# Tuning an antibody against a Fulvivirga protein

The target is phosphoribosylpyrophosphate synthetase from Fulvivirga, possibly just one domain of it. The binding site spans helices, strands and loops, mixing hydrophobic patches with charged side chains.

Target sequence: MSKHDLHTVVEVLNTLKKEGFKDDFEFSNHSLKRVGQSKPYKVSEVEVVDEFRFEGETNPSDSSILYALKTEDGKKGTLIDSYGPQSNVELQNFIKEAS

Starting antibody Fv: VH: QVQLVQSGAEVKKPGSSVKVSCKASGYDLAYRNLHWVRQAPGQGLEWIGYILASVGLTEYNQKFKDKATITADESTNTAYMELSSLRSEDTAVYYCARLTLKSSYWGQGTLVTVSS VL: DIQMTQSPSTLSASVGDRVTITCSASSSVNWIHWYQQKPGKAPKLLIYTTDKLQSGVPARFSGSGSGTEFTLTISSLQPDDFATYYCHQRFYLPFTFGQGTKVEVK

Predicted starting complex, target first:
Amino acid sequence: MSKHDLHTVVEVLNTLKKEGFKDDFEFSNHSLKRVGQSKPYKVSEVEVVDEFRFEGETNPSDSSILYALKTEDGKKGTLIDSYGPQSNVELQNFIKEAS
Amino acid sequence: QVQLVQSGAEVKKPGSSVKVSCKASGYDLAYRNLHWVRQAPGQGLEWIGYILASVGLTEYNQKFKDKATITADESTNTAYMELSSLRSEDTAVYYCARLTLKSSYWGQGTLVTVSS
Amino acid sequence: DIQMTQSPSTLSASVGDRVTITCSASSSVNWIHWYQQKPGKAPKLLIYTTDKLQSGVPARFSGSGSGTEFTLTISSLQPDDFATYYCHQRFYLPFTFGQGTKVEVK
């Protein structure tokens, strides 16, 4: 992620936090979880509220997608993924099915 | 409920510019992407770009980078698109749209006609 | 840029026909959307993320596909379905539409 893209990502994250999207989500070990928590979320428990795309200035592999998520247990937060050849296929399938 | 209301039709001479407005209601456009799409007469849809006003982020289709300028006024919840150096091939209906993974909301479209 | 190519460009059909429209992407995309447009109106979303039906869209519409090849199917064409259909990808910038498929009365 270029220096410019990282600054823009931080600005979008801060804006979303003001709207109550305060949790950080991660996709690891084949499941969606809040950072620091062990509870996995099922596809049916997650709503994708919005997405934001950040394209690298010179290299498409530096591009990323930020998802704004809501969960059935009332959590709101964000998840960052890369796209292009380096994208996380399992996560993208999760996002497709959660939509 | 989300609504997008655009400014009225425009007839312009070549070489001039035009600014189309898109007033949003039912959500705060500052925190959500707003897209612009054009459709020339009898032709298909072309994506122009989007804006995320709260952070000043714009993305443009390279085809329109030197033609279109997308801005927003957060205090009036209104997006704008300015087309510069108008030519006859810029004649089209211009739409603003809120596009998400599972929904779309479109303005009614603004016809811009460029003729001498 | 990812080119989206629809086939056919124009399709003549009768009420009751099964209609199939294809959309081919110049390189792989994870999903696409299908829009319907009638003259003088803004596009209307029919199918999102390849195969999910938008609220209020009749069940005769369905979508399928993956990678570079996607299909919109109308199982039994109705008078309200004569329109132009567009596939659309918003996975890679710039976002792109297919050229459109006009479904018209035979």
């Amino acid at each position: 992620m270029s220096k410019h893209d990282l600054h823009t990502v931080v600005e979008v994250l801060n804006t979303l936090k003001k709207e109550g999207f305060k949790d950080d989500f991660e996709f690891s070990n084949h499941s969606l979880k809040r950072v620091g928590q062990s509870k996995p979320y099922k596809v049916s428990e997650v709503e994708v509220v919005d997405e934001f795309r950040f394209e690298g200035e010179t290299n498409p592999s530096d591009s990323s997608i930020l998802y704004a998520l809501k969960t059935e247990d009332g959590k709101k937060g964000t998840l960052i993924d890369s796209y292009g050849p380096q994208s996380n296929v399992e996560l993208q399938n999760f996002i497709k099915e959660a939509s | 409920q989300v609504q997008l209301v655009q400014s009225g039709a425009e007839v312009k001479k070549p070489g001039s510019s035009v600014k189309v407005s898109c007033k949003a209601s039912g959500y705060d456009l500052a925190y959500r992407n707003l897209h612009w799409v054009r459709q020339a007469p009898g032709q298909g849809l072309e994506w122009i770009g989007y804006i995320l006003a709260s952070v000043g982020l714009t993305e443009y289709n390279q085809k329109f980078k030197d033609k279109a300028t997308i801005t927003a006024d957060e205090s009036t919840n209104t997006a704008y698109m300015e087309l510069s150096s108008l030519r006859s091939e810029d004649t089209a209906v211009y739409y603003c749209a809120r596009l998400t993974l599972k929904s779309s909301y479109w303005g009614q479209g603004t016809l811009v006609t460029v003729s001498s | 840029d990812i080119q989206m190519t629809q086939s056919p460009s124009t399709l003549s059909a009768s009420v009751g026909d099964r209609v199939t429209i294809t959309c081919s992407a110049s390189s792989s995309v994870n999903w696409i959307h299908w829009y319907q447009q009638k003259p003088g109106k803004a596009p209307k979303l029919l199918i999102y993320t390849t195969d999910k039906l938008q609220s209020g869209v009749p069940a005769r519409f369905s979508g399928s596909g993956s990678g570079t090849e996607f299909t919109l199917t109308i199982s039994s064409l109705q008078p309200d379905d004569f329109a132009t259909y567009y596939c659309h990808q918003r996975f890679y910038l710039p976002f792109t539409f297919g050229q459109g498929t006009k479904v018209e009365v035979k």

Nothing here was tested in a lab: all structures and binding effects are computed predictions. H: and L: mark the antibody's heavy and light chains, each numbered sequentially, and unprefixed residues belong to the target. Each variant is compared with the working design, the best so far.

## 1. L:Asn30 to Gly, L:Phe91 to Ile, L:Leu93 to Ile

Would these substitutions hurt binding?

Result: Yes, they are predicted to hurt, and no reliable pose emerges. Originally, L:Asn30 hydrogen-bonds to Gln92, L:Phe91 packs against Ile65 and Tyr83, and L:Leu93 touches Glu55. Any of the changes could be responsible.

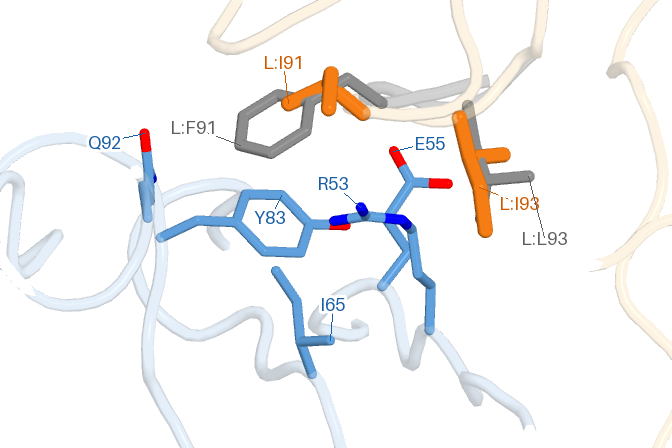
L:Phe91 to Ile and L:Leu93 to Ile near Glu55, Ile65 and Tyr83, with old side chains gray, new ones orange and target residues blue. Dashes in these pictures mark polar contacts in a single prediction; the text counts only contacts that most of the models share.

## 2. L:Arg90 to Asn

Is binding better after this CDR-L3 substitution, or not?

Result: Better, the model says, and this becomes the working design. Both residues hydrogen-bond to Arg53 through their backbone. L:Phe91 and L:Leu93 gain backbone hydrogen bonds to Tyr83, though L:Asp51 loses its salt bridge with Lys96. The smaller, neutral residue may let the loop settle closer.

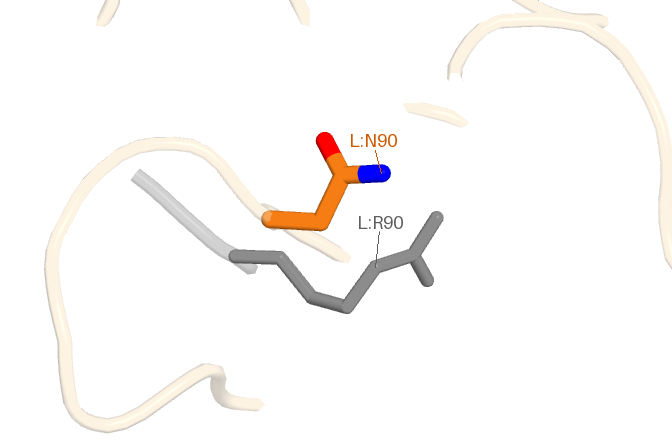
L:Arg90 to Asn, with no target residue close enough to draw.

## 3. L:Phe91 to Asn

Is it correct to say that this variant outperforms the working design?

Result: Incorrect; predicted binding is far worse, and the placement is uncertain. The CDR-L3 phenyl ring lies against Ile65, Tyr83 and Gln92, a surface that a small polar amide probably cannot cover.

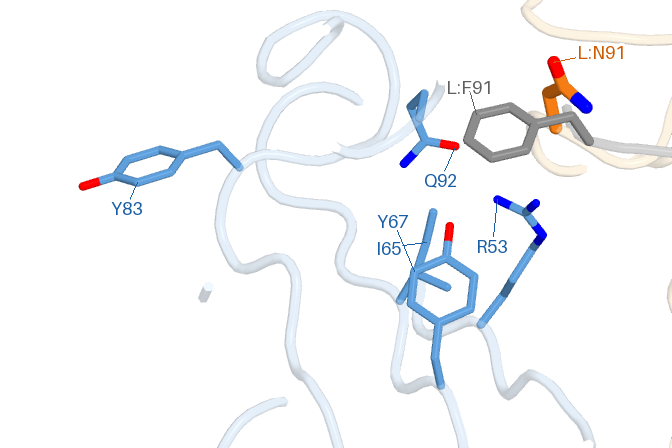
L:Phe91 to Asn beside Arg53, Ile65, Tyr83 and Gln92.

## 4. H:Arg32 to Gln

Would this CDR-H1 substitution weaken the antibody's hold?

Result: No, it should help, actually, and it is carried forward. A salt bridge with Glu19 gives way to packing against Val49, while H:Tyr31 gains contacts with Leu16 and Phe21. That hydrophobic burial may outweigh both the lost bridge and the newly close negative charges of H:Asp28 and Glu19.

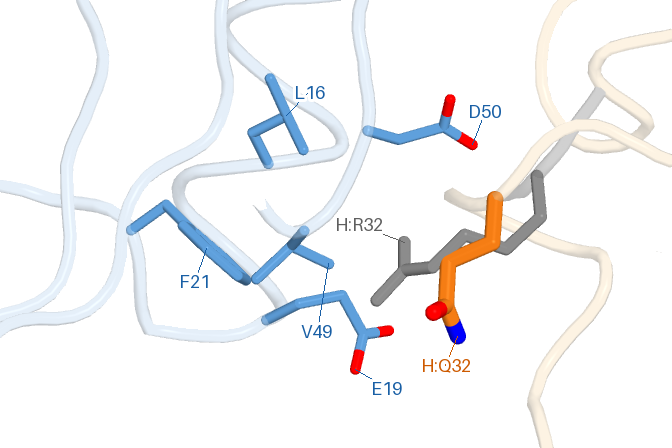
H:Arg32 to Gln near Glu19, Val49 and Asp50.

## 5. L:Ile32 to Val

Does this CDR-L1 substitution improve binding, or not?

Result: Not better; the prediction is about unchanged, so the working design stays. Neither side chain steadily touches the target, and the loss of a contact between H:Glu59 and Met1 appears to matter little.

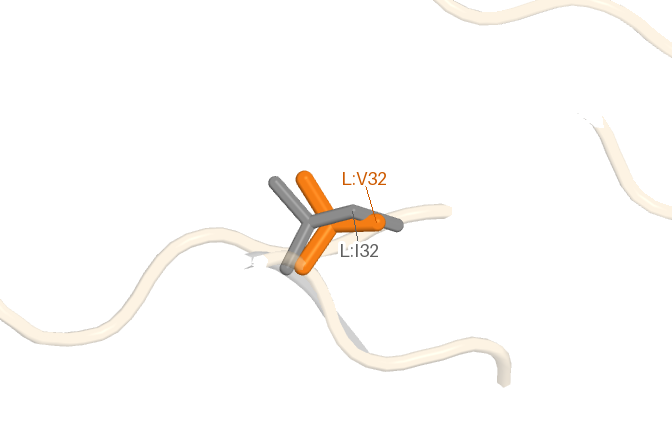
L:Ile32 to Val, with no target residue within drawing range.

## 6. H:Asn33 to Gln, L:Ile32 to Val, L:Thr50 to Tyr

Is it fair to say this variant beats the working design?

Result: No; it is predicted to do far worse and finds no dependable pose. H:Asn33 hydrogen-bonds to Asp50 and the Glu51 backbone and rests against Phe52, whereas L:Thr50 only grazes Lys96. Enlarging either could disturb the fit; the valine alone made little difference.

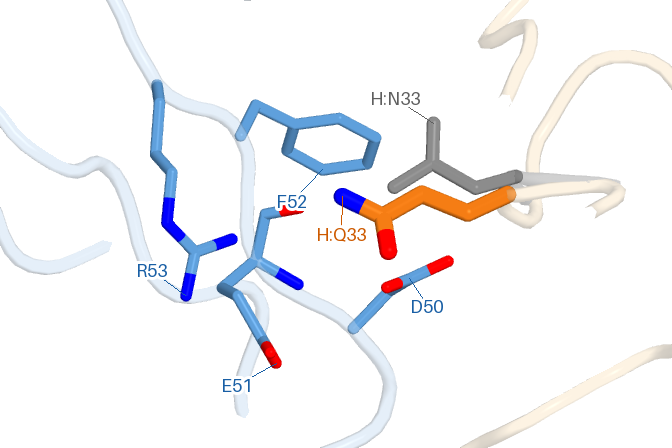
H:Asn33 to Gln near Asp50, Glu51 and Phe52, with the variant laid onto the earlier design's pose.

## 7. H:Val55 to Tyr

Would this CDR-H2 substitution harm binding?

Result: Yes, severely, in the prediction, which cannot settle on a pose. Valine sits against the helix at Glu11 and Val12, where there is probably too little room for an aromatic ring.

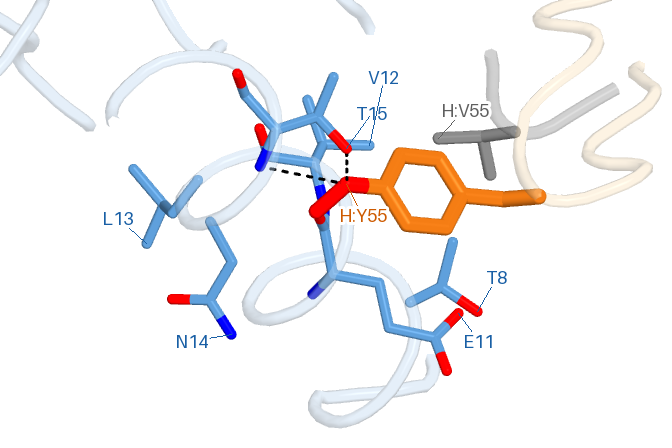
H:Val55 to Tyr facing Thr8, Glu11, Val12 and Thr15.

## 8. H:Leu52 to Tyr, H:Leu101 to Arg, L:Trp31 to Leu

Is binding better after these substitutions, or not?

Result: Not. Computed binding is far worse. H:Tyr52 adds a hydrogen bond to Thr15, and H:Arg101 forms a salt bridge with Glu51, which leucine only brushed. But L:Leu31 loses tryptophan's contact with Gln92, the pose shifts, and H:Tyr31 leaves Leu16 and Phe21. New polar bonds apparently fail to repay the lost packing.

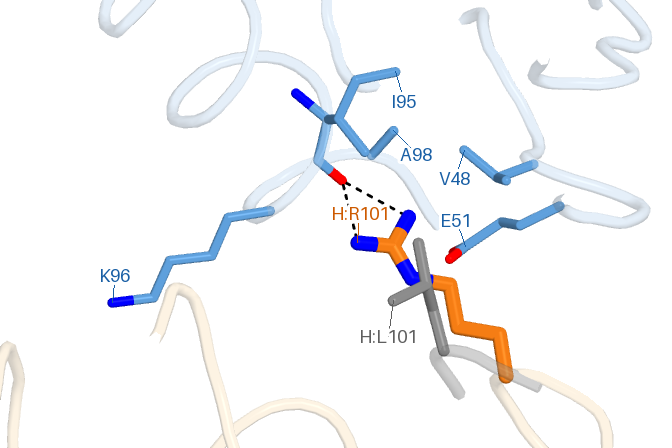
H:Leu101 to Arg near Val48, Glu51 and Ile95.

## 9. H:Tyr31 to Arg, L:Leu93 to Thr, L:Phe95 to Tyr

Is it correct that this variant outperforms the working design?

Result: Incorrect; it falls far short in the model, with no trustworthy pose. H:Tyr31 covers Leu16, Glu19 and Phe21, while both light-chain residues lean on Arg53. All the replacements are more polar, which may spoil this packing, but their effects cannot be separated.

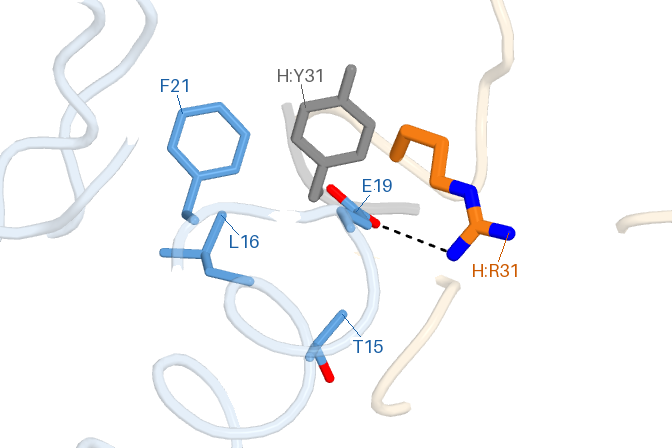
H:Tyr31 to Arg beside Leu16, Glu19 and Phe21.

## 10. H:Leu57 to Ile

Would this CDR-H2 substitution hurt how the antibody sticks?

Result: Yes, it is predicted to hurt badly, leaving the pose unresolved. Leucine only skims Thr8, Val12 and Phe54, so the contacts do not explain so large a drop.

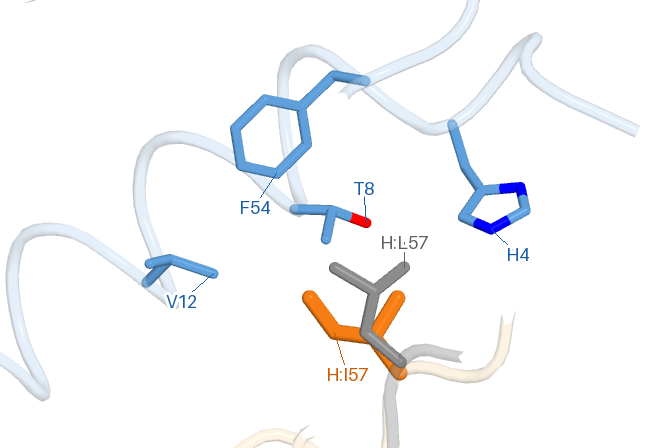
H:Leu57 to Ile near Thr8, Val12 and Phe54.

## 11. H:Asn33 to Gln

Is binding better with this CDR-H1 substitution alone, or not?

Result: Not. It is predicted to be far worse, without a convincing pose. In this version of the loop, beside H:Gln32, an extra methylene may push the amide out of the arrangement asparagine makes with Asp50 and Glu51.

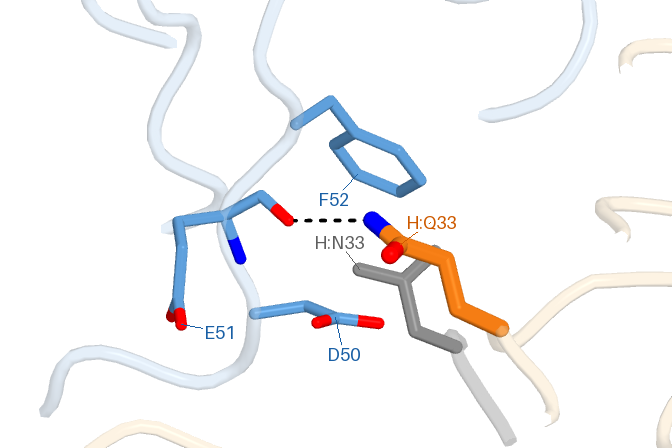
H:Asn33 to Gln facing Asp50, Glu51 and Phe52.

## 12. H:Leu52 to Ile, L:Phe91 to Tyr, L:Tyr92 to Pro

Is it accurate to say this variant beats the working design?

Result: No; modelled binding is far poorer and the docking unreliable. H:Leu52 fits against Val12 and Phe52, L:Phe91 meets Ile65 and Tyr83, and L:Tyr92 lightly touches Tyr83. Altered branching, an added hydroxyl or proline's backbone constraint could each interfere.

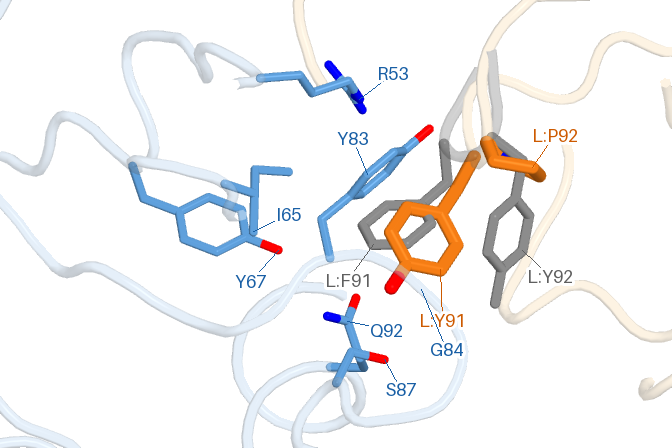
L:Phe91 to Tyr and L:Tyr92 to Pro near Arg53, Ile65 and Tyr83, with the variant laid onto the earlier design's pose.

## 13. H:Ser54 to Asn

Would this CDR-H2 substitution hurt binding?

Result: Yes, the predicted loss is large. Asparagine keeps serine's hydrogen bond to Thr15, but H:Tyr31 moves from Leu16 and Phe21 to Thr15, and H:Gln32 leaves Val49. The extra bulk may displace CDR-H1, at a cost that new light-chain contacts with Tyr83 and Glu55 do not offset.

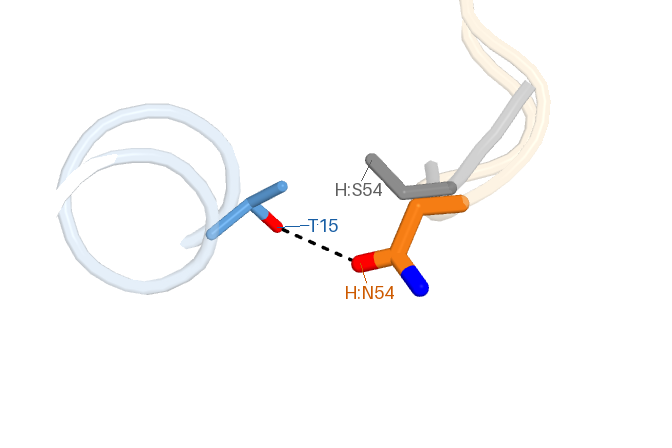
H:Ser54 to Asn beside Thr15.

## 14. H:Tyr31 to Phe

Is binding better after this CDR-H1 substitution, or not?

Result: Not. It is expected to be worse. The ring keeps Glu19 but trades Leu16 and Phe21 for Thr15. H:Gln32 also loses Val49, and H:Ser54 its hydrogen bond to Thr15. The hydroxyl may help position the loop, though no hydrogen bond from it is evident.

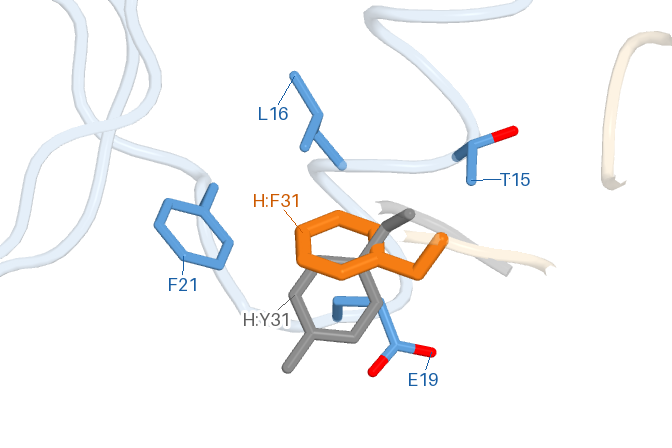
H:Tyr31 to Phe among Thr15, Leu16, Glu19 and Phe21.

## 15. H:Gln32 to Arg, H:Asn33 to Gln, L:Ile32 to Val

Is it correct to say that this variant outperforms the working design?

Result: Correct; it is predicted to bind better and becomes the working design. H:Arg32 leaves glutamine's Val49 contact and forms salt bridges with Glu19 and Asp50. H:Gln33 gives up asparagine's bonds to Asp50 but keeps the Glu51 backbone, and both residues touch Phe52. H:Tyr31 shifts to Thr15, H:Leu101 gains a backbone hydrogen bond to Glu51, and L:Val32 still has no steady contact.

Since H:Gln33 fared so poorly beside H:Gln32, it may depend on arginine taking over Asp50. No variant tests that pair without the valine, however.

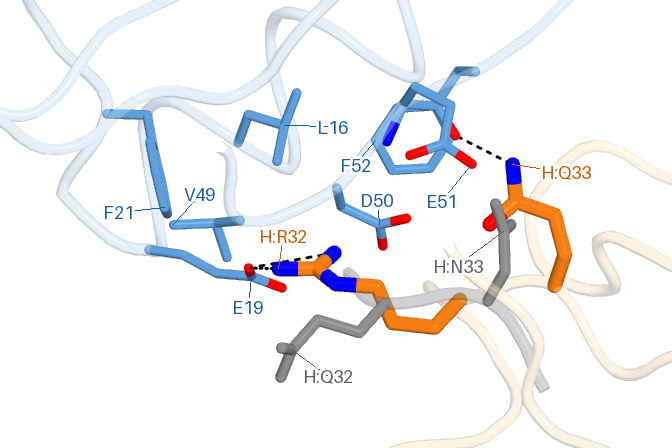
H:Gln32 to Arg and H:Asn33 to Gln near Glu19, Asp50, Glu51 and Phe52.

## The final design

Variant 15 is the best overall, with a confidently modelled interface and far better predicted binding than the start. Its net substitutions are H:Asn33 to Gln, L:Ile32 to Val and L:Arg90 to Asn.

Final sequence: VH: QVQLVQSGAEVKKPGSSVKVSCKASGYDLAYRQLHWVRQAPGQGLEWIGYILASVGLTEYNQKFKDKATITADESTNTAYMELSSLRSEDTAVYYCARLTLKSSYWGQGTLVTVSS VL: DIQMTQSPSTLSASVGDRVTITCSASSSVNWVHWYQQKPGKAPKLLIYTTDKLQSGVPARFSGSGSGTEFTLTISSLQPDDFATYYCHQNFYLPFTFGQGTKVEVK

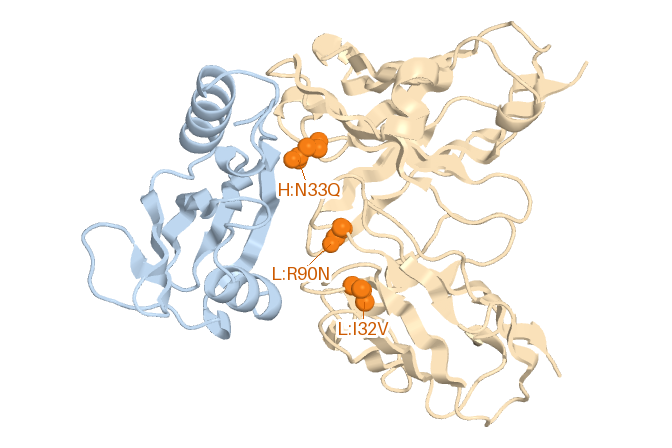
The whole final complex, target pale blue and binder pale orange, with side chains that differ from the start as orange spheres.

## What this target wants

The predictions favor positive charge at the acidic site: H:Arg32 and H:Arg98 meet Asp50, with H:Arg32 also reaching Glu19. H:32 and H:33 are best chosen together, since Arg–Gln and Gln–Asn fare well while Gln–Gln fares poorly.

Along the helix carrying Val12 and Thr15, they favor tyrosine at H:31, small serine at H:54, compact valine at H:55 and leucine at H:57, with H:Leu52 against nearby Phe52. In CDR-L3, they favor neutral asparagine at L:90 and phenylalanine at L:91 over Ile65 and Tyr83, with the loop's backbone bonding to Arg53 and Tyr83.

The models argue against adding bulk in CDR-H2, replacing the L:91 ring with a small polar group, or assuming that a conservative substitution is harmless.